A binder for this Colwelliaceae sigma-70 family RNA polymerase sigma factor faces a mostly helical surface where aromatic and aliphatic side chains lie among polar and charged ones. It has to cover the greasy parts without stranding polar groups or crowding the helices.

The target, possibly one domain of the protein: MRLNHKNNFGRISISGFNQLISRSVIEKAQANDQQSRAQIYKTYANACYTLAYRLCYEQMLAEDIVSEVFIKAFSQLHQFRFQGPFPGWLRRIVVHESFNKIKSERKFYTTNDEEILEIETTDLFSTNWLSACIDLDYLLKQLPPKQRAVMILHELEGFKHKEIAELFGKSESFSKTTLTRAYQSLKMMVTEQEQQHALK

The starting binder, a nanobody: DVQLVESGGGLVQPGGSLRLSCAASGDISRVLWMGWYRQAPGKQRELVATIFYNGDTTYADSVKGRFTISRDNAKNTVYLQMNSLRPEDTAVYYCNAYIVRGRFGLYDYWGQGTLVTVSS

The two are predicted to dock like this:
């Protein structure tokens, strides 16, 4: 298998967690300053919603997740010790709360595990992926829920396979295999879309 | 539209107690937190207490152990129980709420305030 991970995909800032916020704002929020907490919310709420929505593709569920994320984040803000970027700390809360909600509603469940299809490797994802930002959510929405989650977490949000495996309660092999299946599914969708466009 | 209405202010002797109420009405289904602020004459407004949607609370150091914030969800009302009042607690007390509107808009709402006077 050839890996065609031309990695502009993860670099494009499709994740809204690249926004910066000053250390002094975070420190004030840790000291219960409500304007600083409101600023943190306003800075990251859209990023939190976008990630939660991509994991579930349900507007009401994603809005509920965002509200619970910020309540938990502000309740636990004293635990943030500046050992890594604050947006990364907040993102992990989004991911954990999203998984809790999705699992409790059984939205990762599928009645048919995907088979691994042997697909000849081609450069199908090369040039066309550079313009895919407009179509990204359309393609992600079509993926099976587990494939979508692994694709988003690994390729868009920079999570490692070990971390993704822990979120699912599975092995690293599960995460790696699921990502491969996600790319195979995307490859088939792009090929099918090109055929439909050519017939018009 | 959101409205916050404070009540319970008044004149009290040092060492006394008051209970402030803040009744919330309107589109309040997505309140993230509510709180009490106070502003003494000639001073900046300061945070007194916060209650989050999950029931967690925080307090300014100057009021810890004397003030308690609480909420009655059935009445959409937040309370501030103020015990062992001191002259330096004299201020206009304001209720405040942070409410999500739309997908992720955050708006702060304020009451008109209620005066608390602590004097002998």
């Amino acid at each position: 298998m050839r890996l065609n991970h031309k990695n502009n995909f993860g670099r494009i800032s499709i994740s809204g967690f690249n926004q910066l916020i000053s250390r002094s704002v975070i420190e004030k929020a840790q000291a219960n300053d409500q304007q600083s907490r409101a600023q943190i919310y306003k800075t990251y709420a859209n990023a939190c919603y976008t990630l939660a929505y991509r994991l579930c593709y349900e507007q009401m569920l994603a809005e509920d997740i965002v509200s619970e994320v910020f309540i938990k984040a502000f309740s636990q803000l004293h635990q943030f010790r500046f050992q890594g970027p604050f947006p990364g700390w907040l993102r992990r809360i989004v991911v954990h709360e999203s998984f809790n909600k999705i699992k409790s509603e059984r939205k990762f469940y599928t009645t048919n595990d995907e088979e691994i299809l042997e697909i000849e490797t081609t450069d199908l994802f090369s040039t066309n992926w550079l313009s895919a930002c407009i179509d990204l959510d359309y393609l992600l929405k079509q993926l099976p829920p587990k494939q979508r989650a692994v694709m988003i977490l690994h390729e868009l949000e920079g999570f490692k396979h070990k971390e993704i495996a822990e979120l699912f309660g599975k092995s690293e092999s599960f995460s790696k295999t699921t990502l491969t299946r996600a790319y195979q599914s995307l490859k088939m969708m792009v090929t099918e879309q090109e055929q439909q466009h050519a017939l018009k | 539209d959101v409205q916050l209405v404070e009540s319970g202010g008044g004149l009290v002797q040092p060492g006394g107690s008051l209970r402030l109420s803040c009744a919330a009405s309107g589109d309040i289904s997505r309140v993230l937190w509510m709180g009490w602020y106070r502003q003494a004459p000639g001073k900046q407004r300061e945070l007194v207490a916060t209650i989050f949607y999950n029931g967690d609370t925080t307090y300014a150091d100057s009021v810890k152990g004397r003030f308690t914030i609480s909420r009655d969800n059935a009445k959409n009302t937040v309370y501030l129980q103020m015990n062992s009042l001191r002259p330096e607690d004299t201020a206009v007390y304001y209720c405040n709420a942070y409410i999500v509107r739309g997908r992720f808009g955050l708006y702060d709402y304020w009451g008109q305030g209620t005066l608390v006077t602590v004097s002998s």

Nothing here is measured in a lab; all structures and outcomes are computed predictions. Numbering runs sequentially along each chain, rather than by an antibody scheme. Every edit is to the binder, whose variable loops are CDR1 to CDR3. Each design is built on and compared with the best so far, called the reference.

## Design 1: tryptophan at 100

Val100 in CDR3 rests against target Tyr41. What does p.Val100Trp do?

Result: The design ranks far worse and has no reliable pose. The bulky indole probably cannot fit where valine sits.

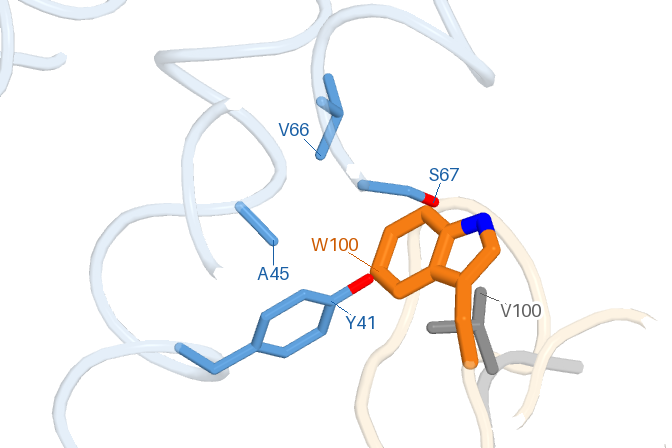
p.Val100Trp overlaid on the reference pose near target Tyr41, Ala45, Val66 and Ser67, with the old side chain gray, the new one orange and target residues blue. Here and below, any dashes link polar atoms that lie close in one sampled model; some don't hold up in repeat predictions, and the text doesn't count them.

## Design 2: arginine at 106

Leu106 in CDR3 lies against target Ala38, Tyr41 and Lys42. How does p.Leu106Arg fare?

Result: Binding is predicted to be worse, and the pose is uncertain. A positive charge plausibly suits neither the nonpolar contact nor the neighbouring lysine.

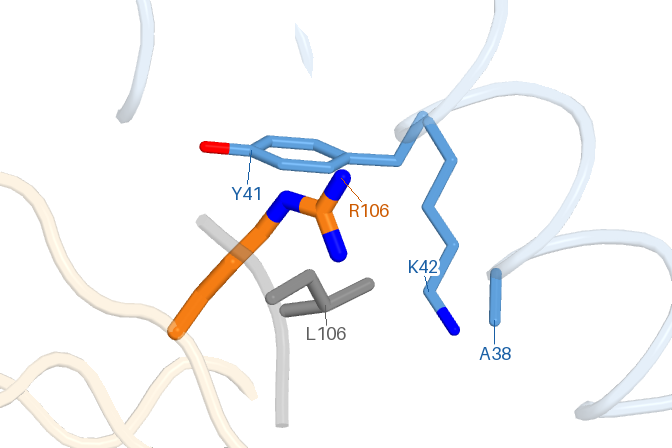
p.Leu106Arg overlaid on the reference pose, with target Ala38, Tyr41 and Lys42.

## Design 3: positions 59 and 103

Tyr59 in CDR2 has no steady target contact, while Arg103 in CDR3 hydrogen-bonds to target Tyr49 and touches Glu63. What follows from p.Tyr59Asn with p.Arg103Tyr?

Result: The pair ranks worse, with no dependable pose. Removing a positive charge near Glu63 may hurt, though either edit could be responsible.

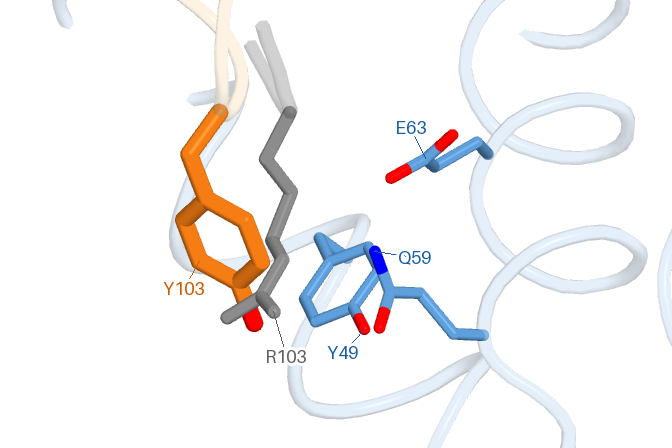
p.Arg103Tyr overlaid on the reference pose, with target Tyr49, Gln59 and Glu63.

## Design 4: two phenylalanines

Phe52 in CDR2 meets target Phe74, and Phe104 in CDR3 covers target Ala45, Asn46 and Tyr49. What about p.Phe52Pro with p.Phe104Trp?

Result: This design is predicted to bind worse, and its placement is unclear. Proline removes an aromatic contact and constrains the backbone, while tryptophan needs more room; either might explain it.

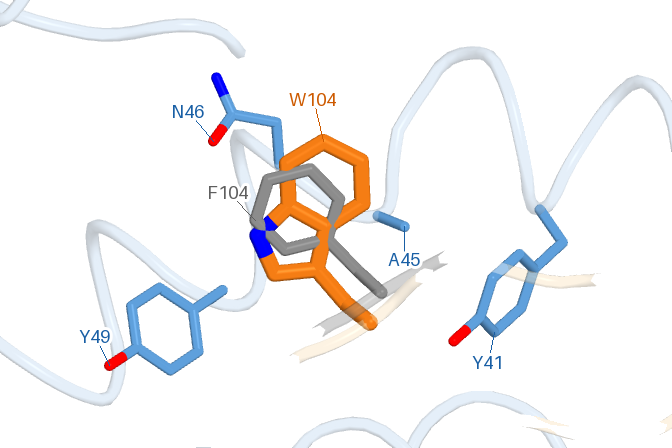
p.Phe104Trp with target Tyr41, Ala45, Asn46 and Tyr49.

## Design 5: serine at 96

Asn96, at the base of CDR3, makes no lasting contact with the target. Does p.Asn96Ser matter?

Result: It ranks better and becomes the reference. Ser96 hydrogen-bonds to target Gln34. Binder Thr50 gains a hydrogen bond to target Arg37, and binder Phe52 and Asp56 settle against target Ser75, although binder Trp33 stops packing against Gln34. The shorter polar side chain may let the surfaces seat more comfortably.

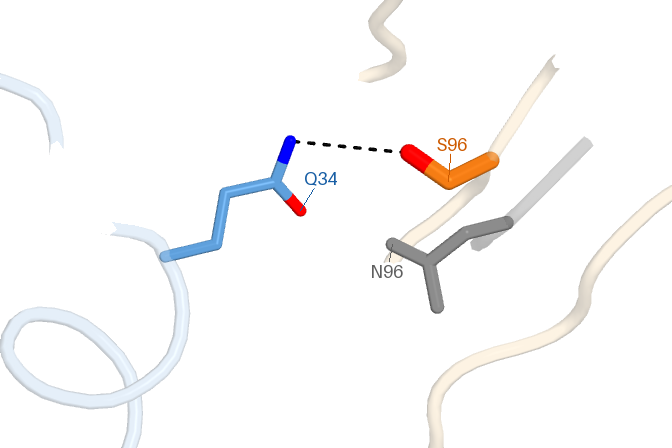
p.Asn96Ser with target Gln34.

## Design 6: positions 100 and 107

Val100 now only grazes target Tyr41 and Ser67, and Tyr107 in CDR3 has no steady contact. What happens with p.Val100Ala plus p.Tyr107Pro?

Result: The design ranks far worse, without a trustworthy pose. Such light contacts explain little; proline may distort CDR3, or valine may help support it.

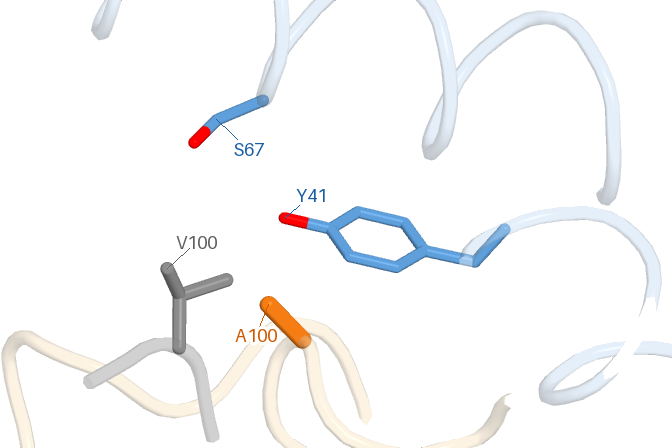
p.Val100Ala overlaid on the reference pose, with target Tyr41 and Ser67.

## Design 7: lysine at 50

Thr50 in CDR2 hydrogen-bonds to target Arg37. What is the effect of p.Thr50Lys?

Result: Predicted binding is far worse, and no clear pose emerges. A long, positive side chain beside arginine probably brings both crowding and repulsion.

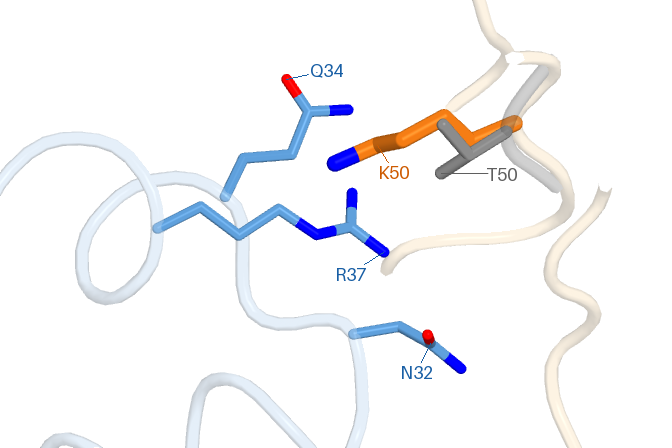
p.Thr50Lys overlaid on the reference pose, with target Asn32, Gln34 and Arg37.

## Design 8: two charged residues

Asp56 in CDR2 hydrogen-bonds to target Ser75. Arg103 lies against target Tyr49 and forms a salt bridge with target Glu63. How do p.Asp56Gly and p.Arg103Leu fare together?

Result: They rank far worse. Gly56 loses touch with the target, and Leu103 still meets Tyr49 and Glu63 but cannot pair charges. Binder Val100 gains packing with target Tyr41, while binder Phe104 loses its backbone hydrogen bond to that residue. The lost polar interactions are a likely cause, with neither edit singled out.

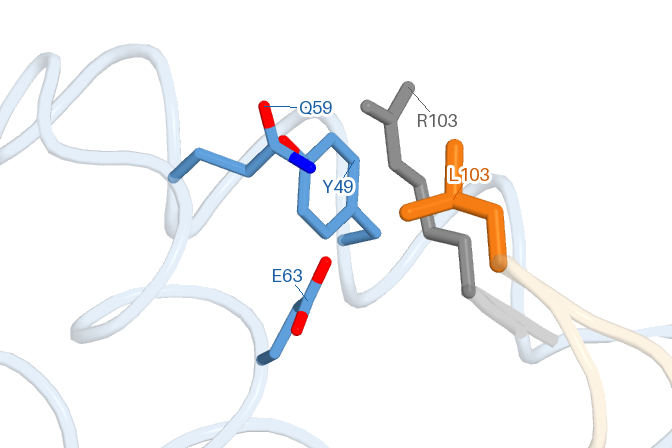
p.Arg103Leu with target Tyr49, Gln59 and Glu63.

## Design 9: positions 32 and 98

Leu32 in CDR1 nestles against target Tyr41, Ser67 and Ile71, and Tyr98 in CDR3 touches target Gln34. What comes of p.Leu32Gly with p.Tyr98Ile?

Result: The design is predicted to bind far worse and has no settled pose. Both edits shrink contacting side chains and may leave gaps, but their effects cannot be separated.

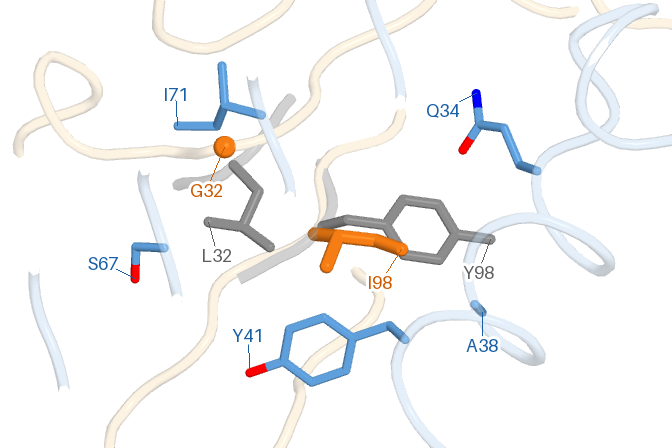
p.Leu32Gly and p.Tyr98Ile overlaid on the reference pose, with target Gln34, Ala38, Tyr41, Ser67 and Ile71.

## Design 10: glycine at 53

Tyr53 in CDR2 leans on target Ile71. What does p.Tyr53Gly do?

Result: It ranks far better and is the new reference. Gly53 only brushes Ile71, but binder Trp33 regains packing with target Gln34, and binder Val100 sits against target Tyr41. The ring may have hindered the overall fit, or glycine may allow a more favorable turn. A residue that touches the target is not necessarily helping.

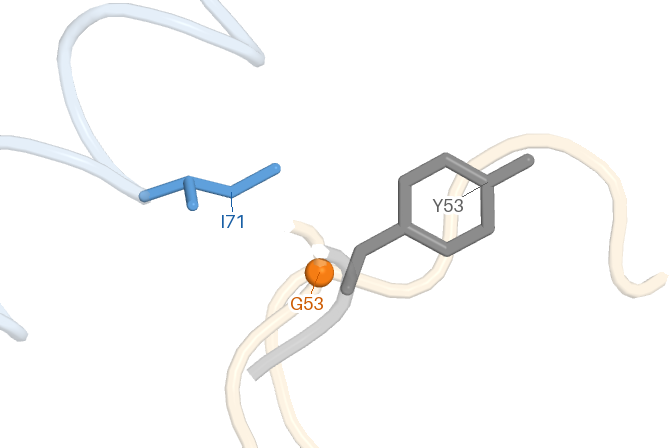
p.Tyr53Gly with target Ile71.

## Design 11: tryptophan at 103

Arg103 still contacts target Tyr49 and pairs with target Glu63. How does p.Arg103Trp compare?

Result: It ranks far worse. Trp103 keeps Tyr49 but loses Glu63, and binder Phe104 trades target Asn46 for Val66. This lone edit suggests that the salt bridge matters, consistent with the earlier pairs containing tyrosine or leucine here.

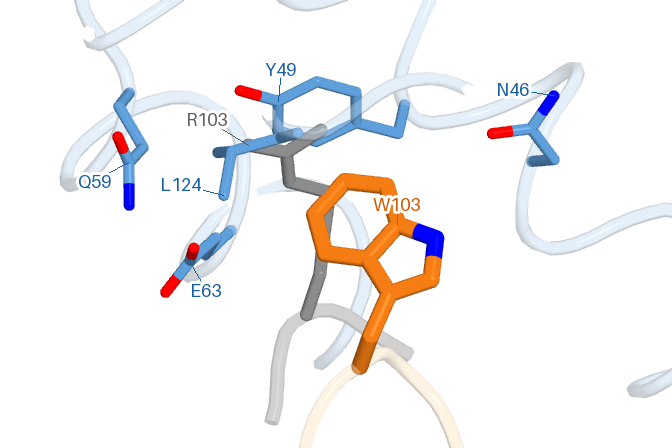
p.Arg103Trp with target Asn46, Tyr49, Gln59, Glu63 and Leu124.

## Design 12: asparagine at 56

Asp56 touches and hydrogen-bonds to target Ser75. What changes with p.Asp56Asn?

Result: The ranking is about level, so the reference stays. Asn56 makes the same contacts, suggesting that the negative charge is dispensable.

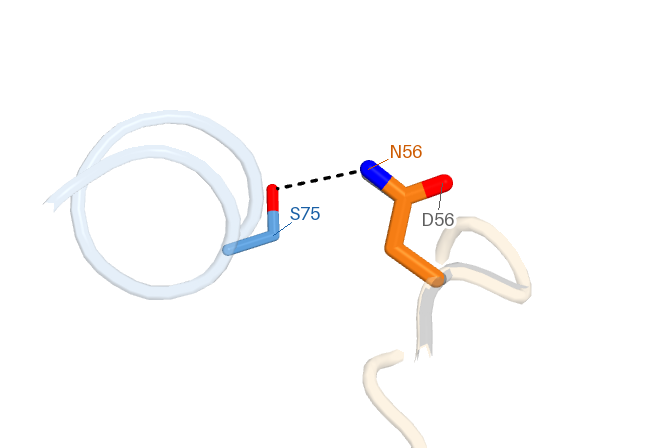
p.Asp56Asn with target Ser75.

## Design 13: positions 56 and 104

Asp56 bonds to target Ser75. Phe104 contacts target Tyr41, Ala45, Asn46 and Tyr49, with a backbone hydrogen bond to Tyr41. What about p.Asp56His with p.Phe104Leu?

Result: The pair is predicted to bind better, and both edits enter the reference. His56 rests on Ser75 without the hydrogen bond. Leu104 keeps the backbone bond and its contacts with Asn46 and Tyr49, giving up packing with Tyr41 and Ala45 while reaching target Val66. Binder Tyr98 gains target Ala38. Leucine may fit this patch more neatly, but neither edit can be credited alone.

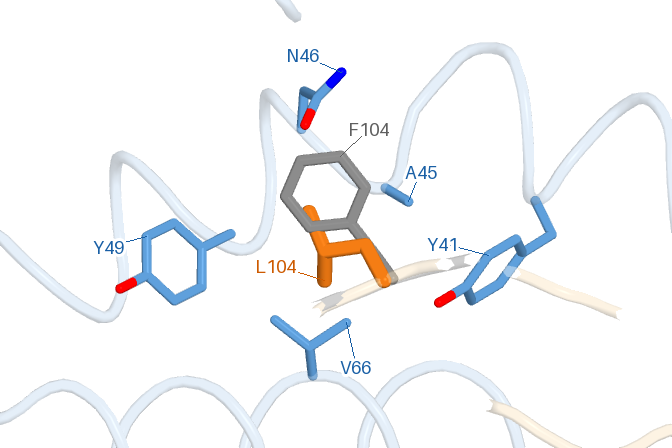
p.Phe104Leu with target Tyr41, Ala45, Asn46, Tyr49 and Val66.

## Design 14: neighbours in CDR2

Phe52 lies against target Arg37, Phe74 and Ser75, while Gly53 skims target Ile71. What follows from p.Phe52Asn with p.Gly53Leu?

Result: The design ranks far worse. Both new residues merely graze Ile71, and the pose shifts, pulling binder framework residues Tyr37 and Leu47 off target Gln34 and Asn32, respectively. Losing the ring at 52, restoring bulk at 53, or both could be the cause.

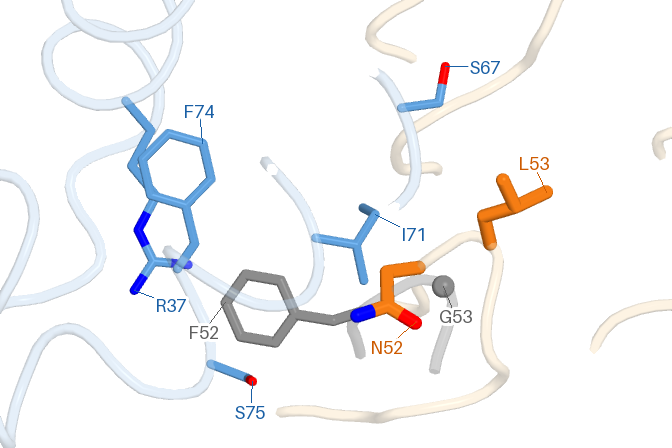
p.Phe52Asn and p.Gly53Leu with target Arg37, Ser67, Ile71, Phe74 and Ser75.

## Design 15: isoleucine at 104

Leu104 touches target Asn46, Tyr49 and Val66, and its backbone bonds to target Tyr41. Does p.Leu104Ile make a difference?

Result: Predicted binding is essentially unchanged, and leucine stays. Ile104 keeps the backbone bond and exchanges Val66 for target Ala45. The patch seems to accept either branched shape.

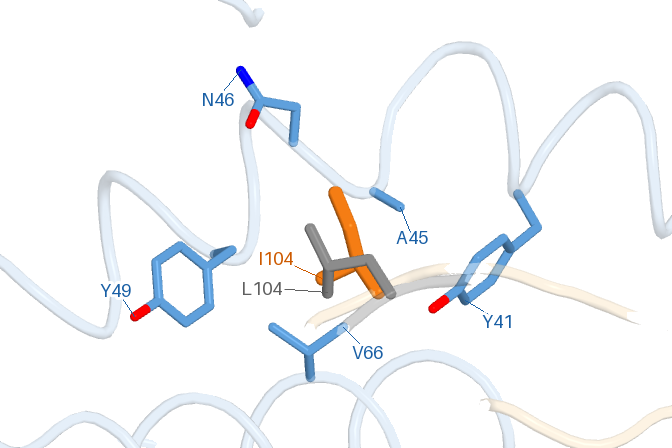
p.Leu104Ile with target Tyr41, Ala45, Asn46, Tyr49 and Val66.

## Design 16: tryptophan at 54

Asn54 in CDR2 touches target Ile71 and hydrogen-bonds to target Ser75. How does p.Asn54Trp fare?

Result: It ranks far worse. Trp54 spans target Ile71 and Lys72 but loses the Ser75 bond. Binder Leu104 gains target Ala45, and binder Tyr98 loses target Ala38. The broader contact apparently cannot replace a compact polar fit.

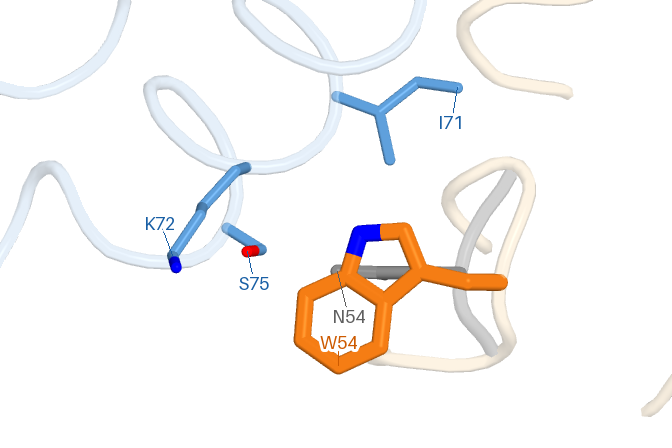
p.Asn54Trp with target Ile71, Lys72 and Ser75.

## Design 17: tyrosine at 54

From the same Asn54, beside target Ile71 and Ser75, what does p.Asn54Tyr do?

Result: This too is predicted to bind far worse. Tyr54 meets Ile71 and target Lys72 and hydrogen-bonds to target Glu68, while binder Leu32 and Leu104 gain target Phe70 and Ala45, respectively. Both aromatics forfeit the Ser75 bond, so that bond, or asparagine's fit in the turn, probably outweighs the additions.

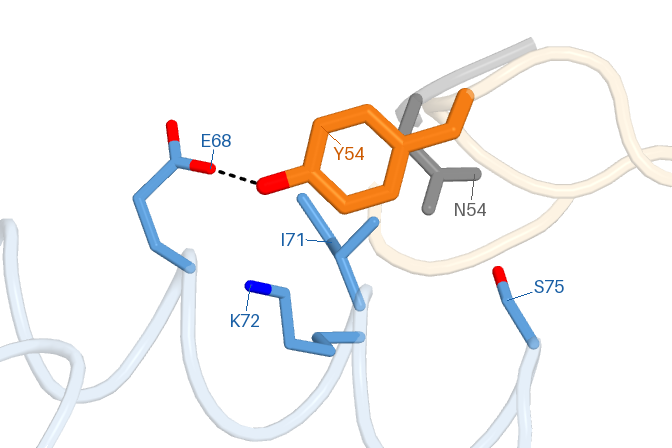
p.Asn54Tyr with target Glu68, Ile71, Lys72 and Ser75.

## Design 18: lysine at 58

Thr58 in CDR2 touches and hydrogen-bonds to Asn32 in a target loop. What is the effect of p.Thr58Lys?

Result: The design ranks far worse, with an unresolved pose. Lysine probably overshoots this short-range bond and brings positive charge near target Arg37.

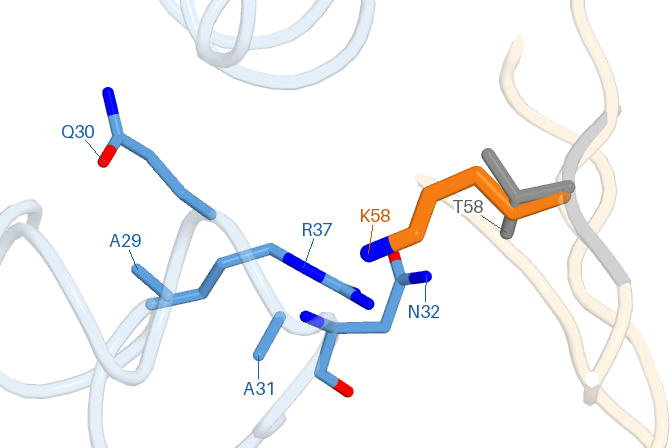
p.Thr58Lys overlaid on the reference pose, with target Ala29, Gln30, Ala31, Asn32 and Arg37.

## What this target wants

Design 13 is the best overall, carrying p.Tyr53Gly, p.Asp56His, p.Asn96Ser and p.Phe104Leu. It ranks far better than the start, and its interface is predicted with confidence.

Its sequence: DVQLVESGGGLVQPGGSLRLSCAASGDISRVLWMGWYRQAPGKQRELVATIFGNGHTTYADSVKGRFTISRDNAKNTVYLQMNSLRPEDTAVYYCSAYIVRGRLGLYDYWGQGTLVTVSS

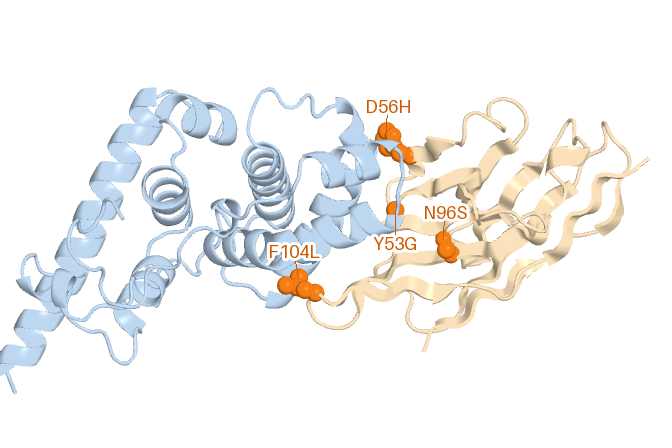
The final complex, with the target pale blue, the binder pale orange and side chains that differ from the start as orange spheres.

The predictions favor moderately sized nonpolar residues around target Tyr41 and Tyr49: binder Leu32, Val100, Leu106, and leucine or isoleucine at 104. Beside them, they favor Arg103, which pairs with target Glu63 and, in the final model, hydrogen-bonds to target Gln59.

Binder Trp33 and Phe52 cover target Arg37 and Phe74, while binder Trp33, Tyr37 and Tyr98 surround target Gln34, though none of these binder residues is tested alone. Serine is preferred to asparagine at 96, even though its Gln34 bond does not persist in the final model.

In CDR2, the predictions favor glycine at 53 and small polar residues nearby: Thr50, Asn54 for target Ser75, and Thr58 for target Asn32. Position 56 appears not to need a charge. They weigh against large aromatics at 53, 54 or 100, against giving up the charge at 103, and against positive side chains at 50, 58 or 106, near target Arg37 and Lys42.